The target is a Zn-ribbon domain-containing OB-fold protein from bacteria.

Target sequence: MAWTKPIPVVEKVMKPFWEGLKNHRFLLMKCNECGAWYWPATYCRNHRNKPFFGSLSWTDASGQGKIISFNVTRVAMRPAFKDETPYVYALIQLSEGPIISSNIINCPAESVHIDMPVRVVYRDVAEINLTIPYFEPL
Starting binder: MDLEEFLKEAEIEKIEFEGDFIIFRDKDGKRYILVMIDAEESEPRFRIGGKEYEIDSKRENGKIKIDAEEIN

Predicted complex (target, then binder):
Amino acid sequence: MAWTKPIPVVEKVMKPFWEGLKNHRFLLMKCNECGAWYWPATYCRNHRNKPFFGSLSWTDASGQGKIISFNVTRVAMRPAFKDETPYVYALIQLSEGPIISSNIINCPAESVHIDMPVRVVYRDVAEINLTIPYFEPL
Amino acid sequence: MDLEEFLKEAEIEKIEFEGDFIIFRDKDGKRYILVMIDAEESEPRFRIGGKEYEIDSKRENGKIKIDAEEIN
């Protein structure tokens, strides 16, 4: 029951992302002018000559992507993770473009590969009042 | 192959560390981002220049030993 892993630091700019996760919504920032996606940004990079015209909104995204890099931990150093090996931590290129990192779950570690399609899975952790976004095979 | 051989084969000129990530930069400035996890044994996998690599990382006698292998 107890959460013994590091508690995510929720920065102010990222509060809408984390609040979205509690409602099982996967939000990314999208430029209101050109539709470019970010996670996060303060302004759209396509409008750097007019920084206030490239406003961004937190927008429902697919929660899907592909693995572009990953690590399989076979022997953990942290006690909180020693009973969870082997586990996979990956860089996921979201379909919308941004990169997020998280664990790949609900599959054998040996089945994970580069370009593997994945989707978000929401893990509600009432103890810390947060929902953790993991990813699983699509 | 050992780390030195890997860096030469992949044409990596620079290694940077940022938070939980290791960043390789090739001669053209292209970035390859890897997740570093605090582990005694782990197997990072990634693609550089169209080639897929697996790195075996182990902690031995207080030092980190790294062996890389091109796969496919």
């Amino acid at each position: 029951m107890a959460w013994t892993k590091p508690i995510p630091v929720v920065e102010k700019v990222m509060k809408p992302f984390w609040e979205g996760l509690k409602n099982h919504r996967f939000l990314l920032m999208k430029c209101n002018e050109c539709g470019a996606w970010y996670w996060p940004a303060t302004y759209c990079r396509n409008h750097r000559n007019k920084p206030f015209f490239g406003s961004l909104s937190w927008t429902d995204a697919s929660g899907q992507g592909k693995i572009i890099s990953f690590n399989v931990t076979r022997v953990a150093m942290r006690p909180a993770f020693k009973d969870e090996t082997p586990y996979v931590y990956a860089l996921i290129q979201l379909s919308e473009g941004p990169i997020i990192s998280s664990n790949i779950i609900n599959c054998p570690a040996e089945s994970v590969h580069i370009d593997m399609p994945v989707r978000v899975v929401y893990r509600d952790v009432a103890e810390i009042n947060l929902t953790i976004p993991y990813f699983e095979p699509l | 192959m050992d780390l030195e051989e890997f860096l030469k084969e992949a044409e990596i000129e620079k290694i940077e560390f940022e938070g939980d990530f290791i960043i390789f930069r090739d001669k053209d400035g292209k970035r390859y981002i890897l997740v570093m996890i605090d582990a005694e044994e782990s197997e990072p996998r990634f693609r550089i220049g169209g080639k897929e690599y697996e790195i075996d990382s182990k902690r031995e006698n207080g030092k980190i030993k790294i062996d890389a292998e091109e796969i496919n």

Every structure and every effect on binding described here is computed by a structure prediction model; none has been measured in a laboratory.

The first design combines three swaps in the binder: P to D at position 44, F to H at position 46 and E to A at position 52. The predicted effect on binding, judged against the incumbent (here the starting binder), is a large reduction, so none is kept. In the incumbent, P44 and F46 sit on strand 4: P44 rests against the target's N71, while F46 lightly meets I68, S69 and I114. E52, on strand 5, lies against I114. The model finds no reliable placement for the variant, so its new contacts can't be read. Putting charge or polarity where P44 and F46 offered greasy surface may contribute, but the three swaps can't be separated.

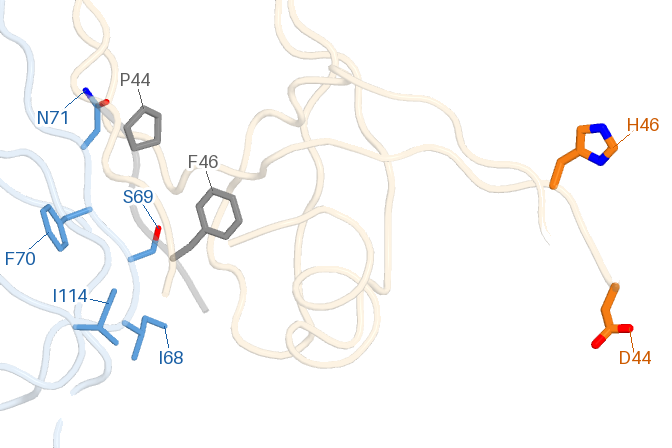
P44D and F46H in orange over the old side chains in gray, laid onto the earlier design's pose, with target residues I68, S69, F70, N71 and I114 in blue. Throughout, dashed lines are the polar contacts of just the one model drawn; the text follows the consensus of the predictions, so the two can differ.

The next design makes a single swap, A to L at position 39. With leucine in place, predicted binding falls sharply, and the incumbent stays as it was. A39 lies in the loop leading into strand 4, where its small side chain sits against the target's T73. The variant has no dependable pose, so the fate of that contact is unknown. Leucine is much bulkier than alanine, and a likely reason is that this tight spot has no room for it.

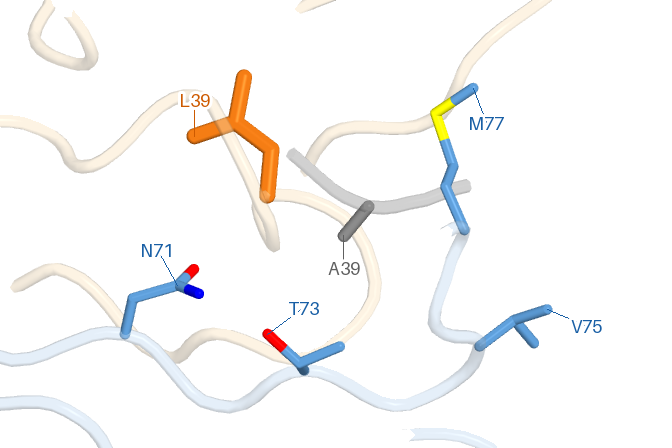
A39L laid onto the earlier design's pose, with target residues N71, T73, V75 and M77.

Next comes E to M at position 41, on its own. According to the prediction, the E41M variant binds the target worse than the incumbent, and the swap is dropped. E41 is on strand 4, where its backbone hydrogen-bonds with the backbones of the target's R74 and V75 and its side chain lies along V75. Methionine gives up the negative charge near R74, but the model offers no trustworthy pose to show what follows. The contacts therefore leave the drop unexplained.

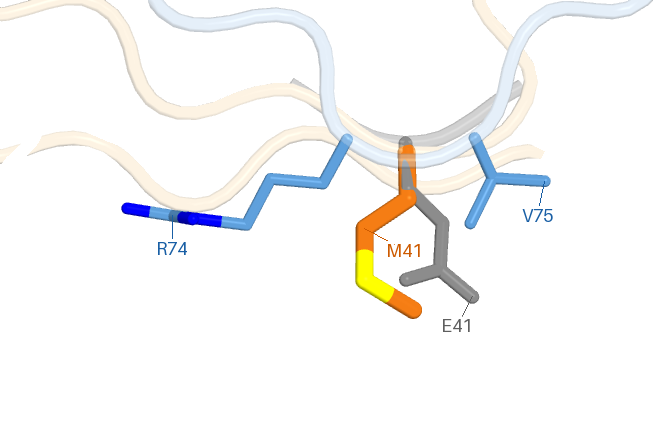
E41M on strand 4, with target residues R74 and V75.

Another design changes strand 4 at three places: E to P at position 40, E to D at position 43 and F to L at position 46. The expected effect on binding, judged against the incumbent, is a large reduction; nothing carries over. E40 pairs backbone to backbone with the target's V75 and also covers M77. E43 pairs the same way with V72, uses its backbone to hydrogen-bond N71, and forms a salt bridge with R74. F46 makes only light contact with I68, S69 and I114. The variant's pose is too uncertain to compare. Proline can't supply the usual backbone hydrogen for strand pairing, which makes E40P a plausible culprit, though not an isolated one.

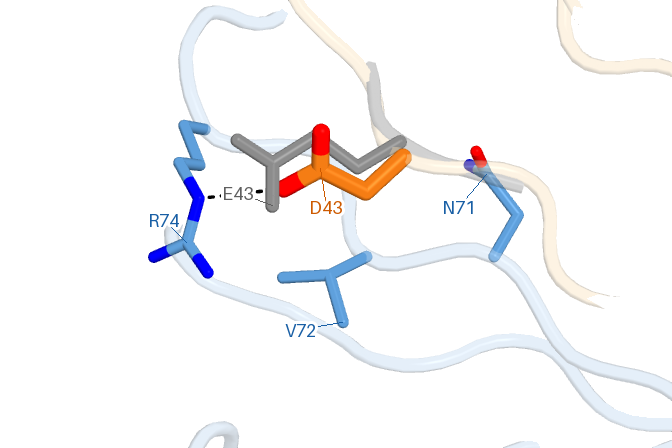
E43D on strand 4, with target residues N71, V72 and R74.

The design after that swaps L to I at position 34. With isoleucine in place, predicted binding rises by a large margin, and L34I is carried forward in the new incumbent. Position 34 is on strand 3, at the edge of the interface: leucine brushes the target's S69 and L91, and isoleucine brushes only S69. Nearby, the backbone of I37 gains a hydrogen bond to N71, while A39 loses its packing on T73 and E43 its backbone hydrogen bond to N71. The two side chains are equally greasy and equal in size, differing only in where they branch. This mixed set of contacts doesn't account for so large a gain.

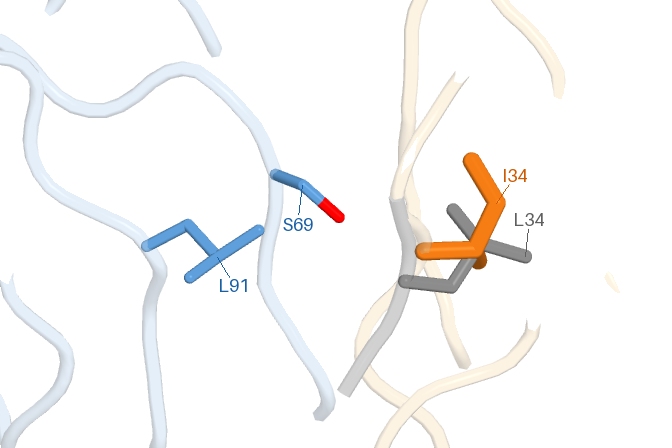
L34I on strand 3, with target residues S69 and L91.

On that background, the next design takes A to Y at position 39, S to E at position 42 and E to S at position 43. According to the prediction, this variant binds the target far worse than the incumbent, which remains unchanged. A39 now has only slight contact with T73, V75 and M77, and S42, on strand 4, only slight contact with residues 71 to 74 of the target. E43 pairs with V72 and holds R74 through a salt bridge. No reliable pose emerges for the variant. Tyrosine is far larger than alanine, so crowding at position 39 is a reasonable suspicion, but the other two swaps may share the blame.

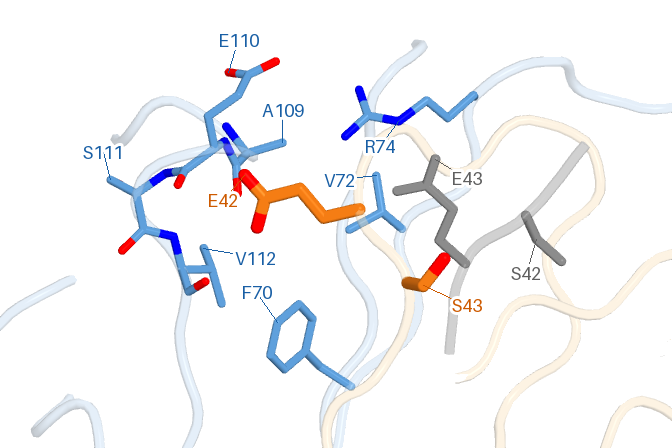
S42E and E43S laid onto the earlier design's pose, with target residues F70, V72, R74, A109, E110, S111 and V112.

Three neighbors change together next: V to A at position 35, M to N at position 36 and I to P at position 37. The predicted effect on binding, judged against the incumbent, is a large reduction, and all three are set aside. V35, on strand 3, is a hub: its backbone hydrogen-bonds to S69, and it packs among S69, F70, N71, Y89, A90 and L91. M36 just grazes N71, while I37, in the loop, packs on N71 and Y89 and hydrogen-bonds to N71 through its backbone. The new pose can't be trusted in detail. Alanine covers less greasy surface than valine, which may matter at such a busy position, but the trio can't be untangled.

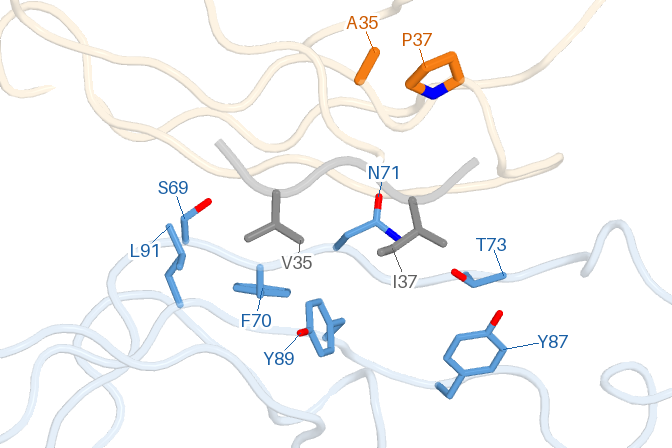
V35A and I37P laid onto the earlier design's pose, with target residues S69, F70, N71, T73, Y87, Y89 and L91.

The following design has I to P at position 37, P to S at position 44 and D to Y at position 67. With all three in place, predicted binding rises, and they join L34I in the incumbent. P37 keeps its packing on N71 but loses I37's contact with Y89 and its backbone hydrogen bond to N71. S44 gains a hydrogen bond to N71, where proline had only light contact with F70 and N71. Position 67, on strand 6, has no lasting contact with the target before or after. Elsewhere, D20 comes to rest on Y89, D38 on M77 and A39 on T73, while E43 no longer packs on R74. Serine's polar group suits polar N71, one possible source of the gain, but no single swap can claim it.

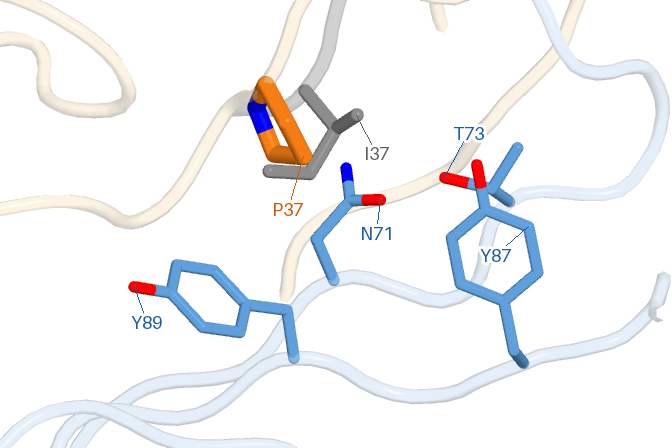
I37P in the loop after strand 3, with target residues N71, T73, Y87 and Y89.

Position 41 returns with E to D. According to the prediction, the E41D variant binds the target worse than the incumbent, so glutamate stays. Aspartate keeps the charge, the backbone pairing with R74 and V75, and the packing on both. The one listed loss is at a neighbor, where D38 no longer packs on M77. Aspartate's shorter side chain may be less suited to the spot, but the contacts give only a thin explanation.

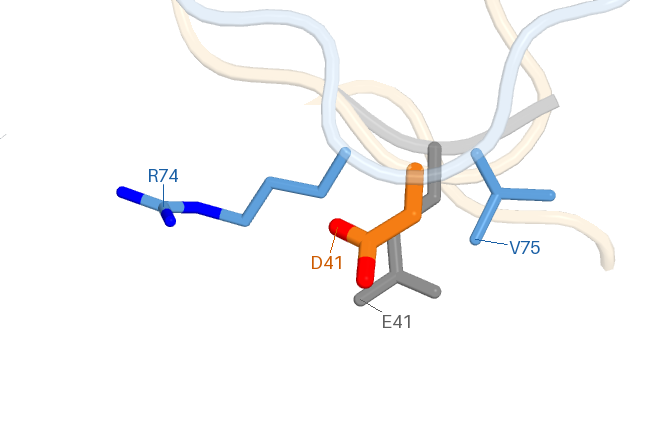
E41D on strand 4, with target residues R74 and V75.

A single swap on strand 5 follows, E to V at position 52. The expected effect on binding, judged against the incumbent, is about neutral, and the swap isn't adopted. Both side chains pack on I114. Valine's greasy surface should suit isoleucine, but R47 loses its own packing on I114, which may offset any benefit.

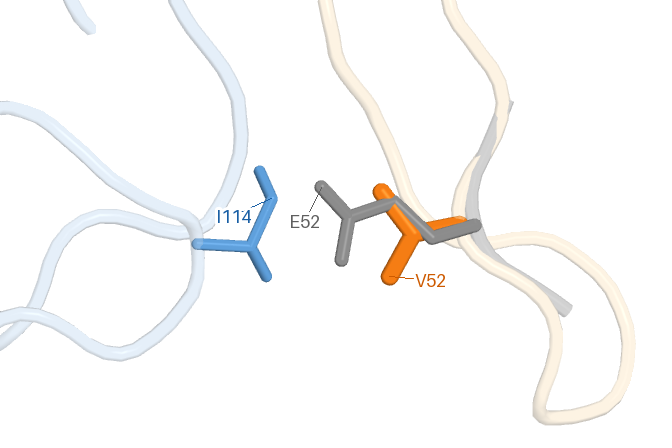
E52V on strand 5, with target residue I114.

The next design joins E to L at position 41, R to G at position 47 and E to D at position 52. With these in place, predicted binding falls sharply, and the incumbent holds. L41 retains the pairing and packing with R74 and V75. At the other end of strand 4, R47 had packed on I114 and formed a salt bridge with D115; glycine, with no side chain to reach out, just grazes I114. D52 also touches I114 only lightly. Weaker cover over I114 is a likely factor, though the swaps aren't tested separately here.

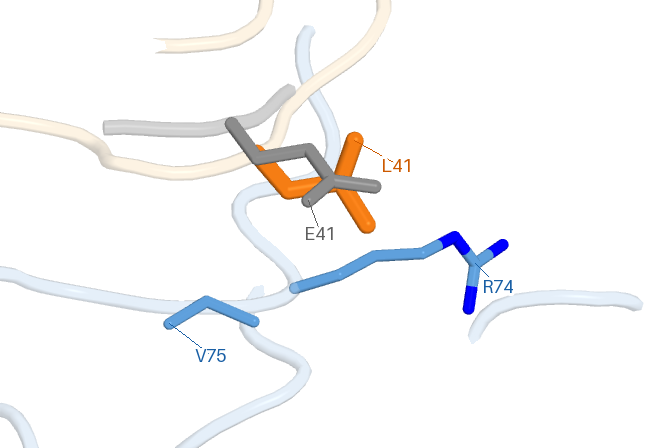
E41L on strand 4, with target residues R74 and V75.

R47 is then changed alone, R to H. According to the prediction, the R47H variant binds the target about as well as the incumbent, and arginine is retained. Histidine keeps the packing on I114 but loses the salt bridge with D115. The model seems to give that bridge little weight so long as I114 stays covered.

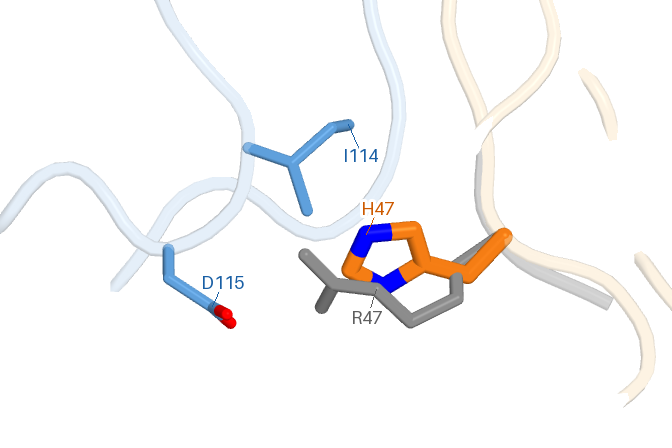
R47H on strand 4, with target residues I114 and D115.

A to L at position 39 is tried again, now on the improved background. The predicted effect on binding, judged against the incumbent, is again a large reduction, so alanine stays. This time the pose can be read. L39 loses the packing on T73 and only grazes M77, E40 loses its backbone pairing with V75, and E41 no longer packs on R74. D20 gains a salt bridge with R78, and D38 moves onto T73 and hydrogen-bonds to the backbone of M77. The larger side chain probably disturbs the start of strand 4, and the new polar contacts don't make up for it.

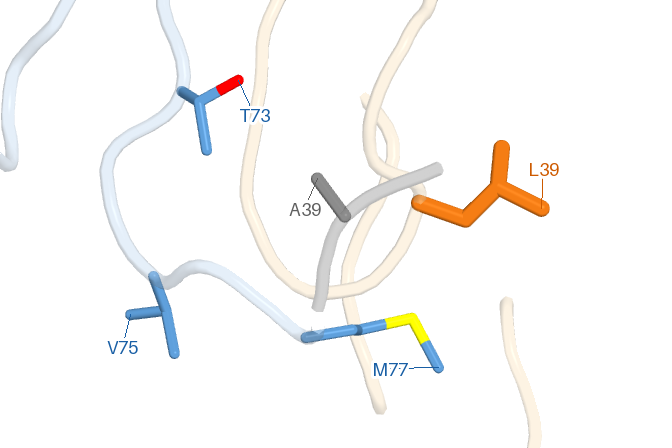
A39L in the loop before strand 4, with target residues T73, V75 and M77.

The next swap is E to S at position 43. With serine in place, predicted binding stays about level, and glutamate is kept. The backbone still bonds to N71 and pairs with V72. Serine gives up the packing on V72 and the salt bridge with R74, but it makes a hydrogen bond to R74 instead. Keeping a polar link to R74 may be enough here.

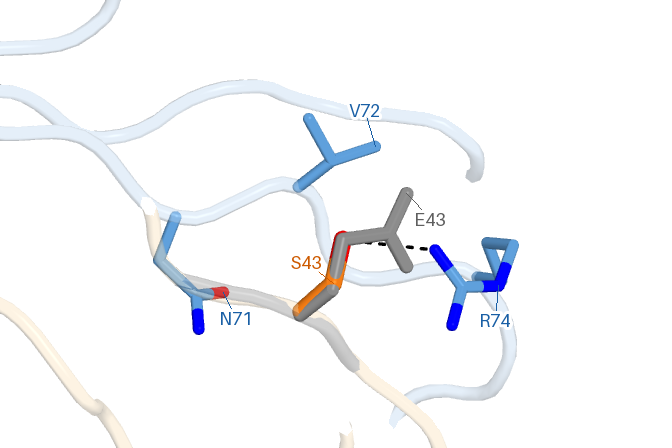
E43S on strand 4, with target residues N71, V72 and R74.

Another design combines I to V at position 33, E to Y at position 41 and K to E at position 63. According to the prediction, this variant binds the target about as well as the incumbent, so none is adopted. V33, on strand 3, still packs on L91, and Y41 keeps the pairing and packing with R74 and V75. Position 63 has no lasting contact with the target either way. E43 shifts its packing from V72 to R74. With the main contacts preserved, a level result is unsurprising, although opposing effects could be hidden in the set.

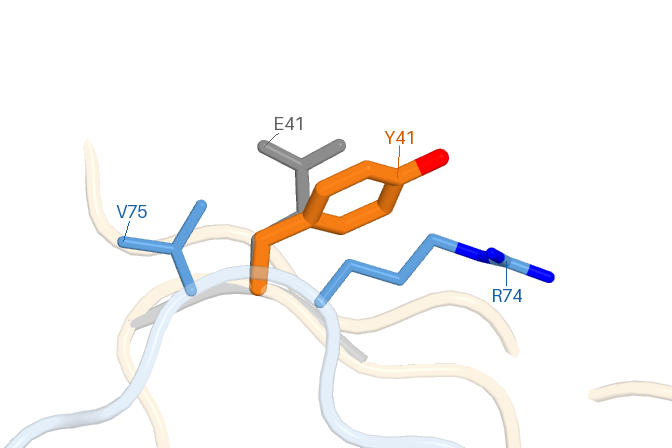
E41Y on strand 4, with target residues R74 and V75.

F to H at position 46 now appears alone. The expected effect on binding, judged against the incumbent, is a large reduction, and phenylalanine stays. Histidine gains contacts: its side chain hydrogen-bonds to S69 and to the backbone of I68, and it packs on S69. Meanwhile D20 loses Y89, F21 loses S101 and R47 loses I114. Histidine's ring is more polar than phenylalanine's, a likely poor trade beside I68 and I114.

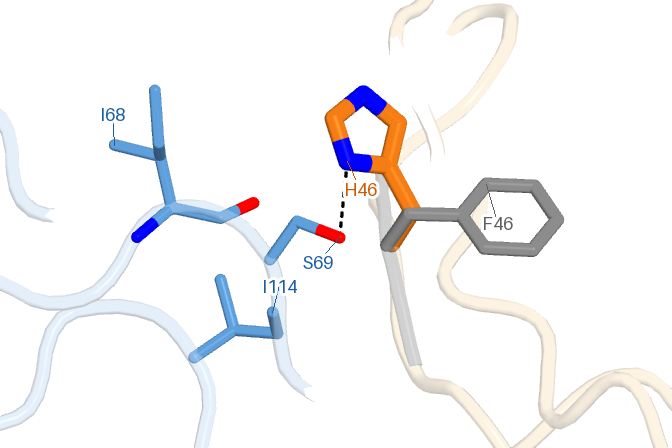
F46H on strand 4, with target residues I68, S69 and I114.

Three scattered swaps follow: D to W at position 20, S to D at position 42 and R to E at position 59. With these in place, predicted binding falls sharply, and the incumbent is unchanged. W20 still packs on Y89, and D42 keeps the hydrogen bond to N71 while adding packing. E59, on strand 5, loses the contact R59 had with M77, and E41 no longer packs on R74. Those losses look modest for so large a drop, and the contacts don't single out a cause.

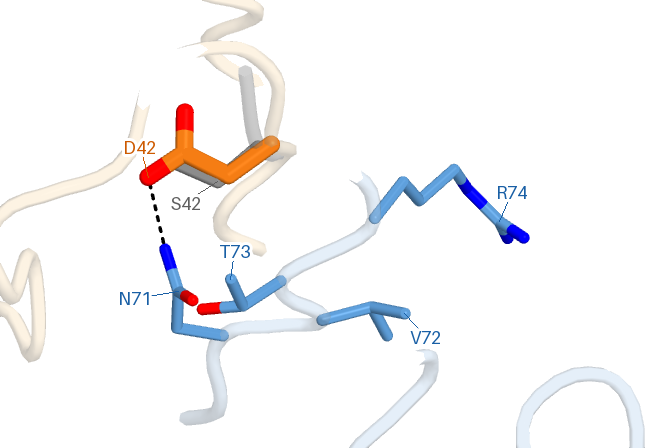
S42D on strand 4, with target residues N71, V72, T73 and R74.

The next design changes strand 4 with E to A at position 40, E to P at position 43 and R to K at position 45. According to the prediction, this variant binds the target far worse than the incumbent, and all three are rejected. A40 loses its pairing with V75 and its packing on M77. P43 loses the pairing with V72, the bond to N71 and the salt bridge with R74. K45 keeps its backbone bonds to S69 and F70 but no longer packs on I114. V35 and P37 lose N71, and D38 loses M77; new hydrogen bonds from D20, M36 and S42 don't compensate. Proline's poor fit in a paired strand is a probable contributor, but the swaps remain entangled.

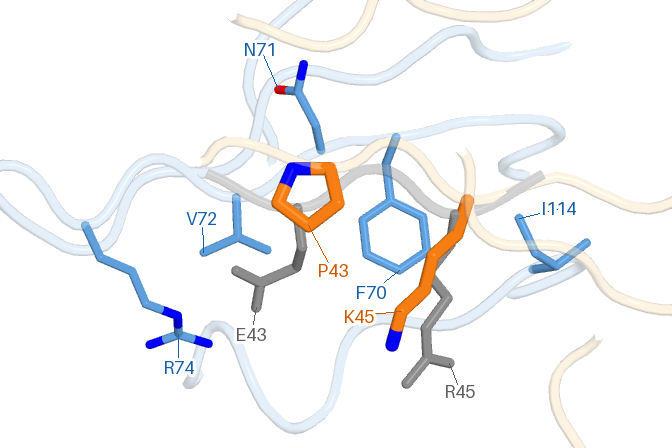
E43P and R45K on strand 4, with target residues F70, N71, V72, R74 and I114.

The best design overall carries L34I, I37P, P44S and D67Y, and is predicted to bind far better than the starting binder.

Final binder: MDLEEFLKEAEIEKIEFEGDFIIFRDKDGKRYIIVMPDAEESESRFRIGGKEYEIDSKRENGKIKIYAEEIN

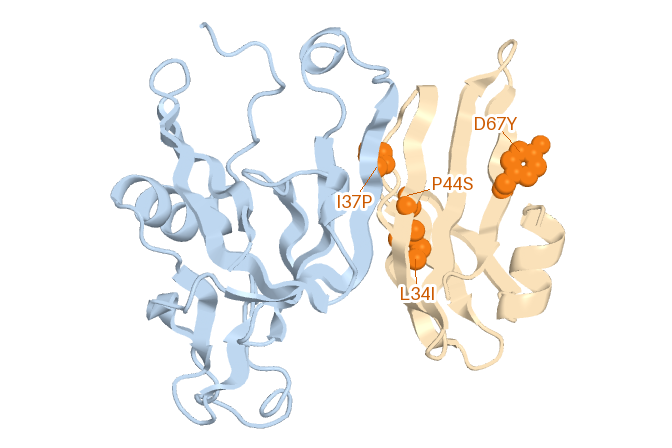
The whole final complex, with the target in pale blue, the binder in pale orange and the side chains that differ from the start as orange spheres.

The predictions favor a binder whose strand 4 pairs along the target's strand from S69 to V75. Positions 40, 41, 43 and 45 carry that pairing, and proline at 40 or 43 appears only in sets that fare far worse. Position 39 needs to stay small: leucine fails on both backgrounds, and tyrosine appears only in a losing set. Position 46 favors phenylalanine, since histidine alone is costly; leucine there is untested alone.

At 41, glutamate beats methionine and aspartate, while tyrosine is tolerated in company, so charge alone isn't the rule. At 43, glutamate or serine can serve R74. At 44, serine offers N71 a polar partner, though its benefit is inseparable from that of P37 and Y67. P37 itself also appears in a losing set. On strand 3, greasy side chains at 33 and 35 cover L91 and its neighbors, and isoleucine at 34 is the clearest single gain, for reasons the contacts don't reveal.

Around I114 there is more freedom. Histidine at 47 and valine at 52 both hold level, but glycine at 47 together with aspartate at 52 belongs to a losing set, so some side-chain cover there seems wise. Above all, avoid bulk at 39, polarity at 46 and anything that may break the pairing of strand 4.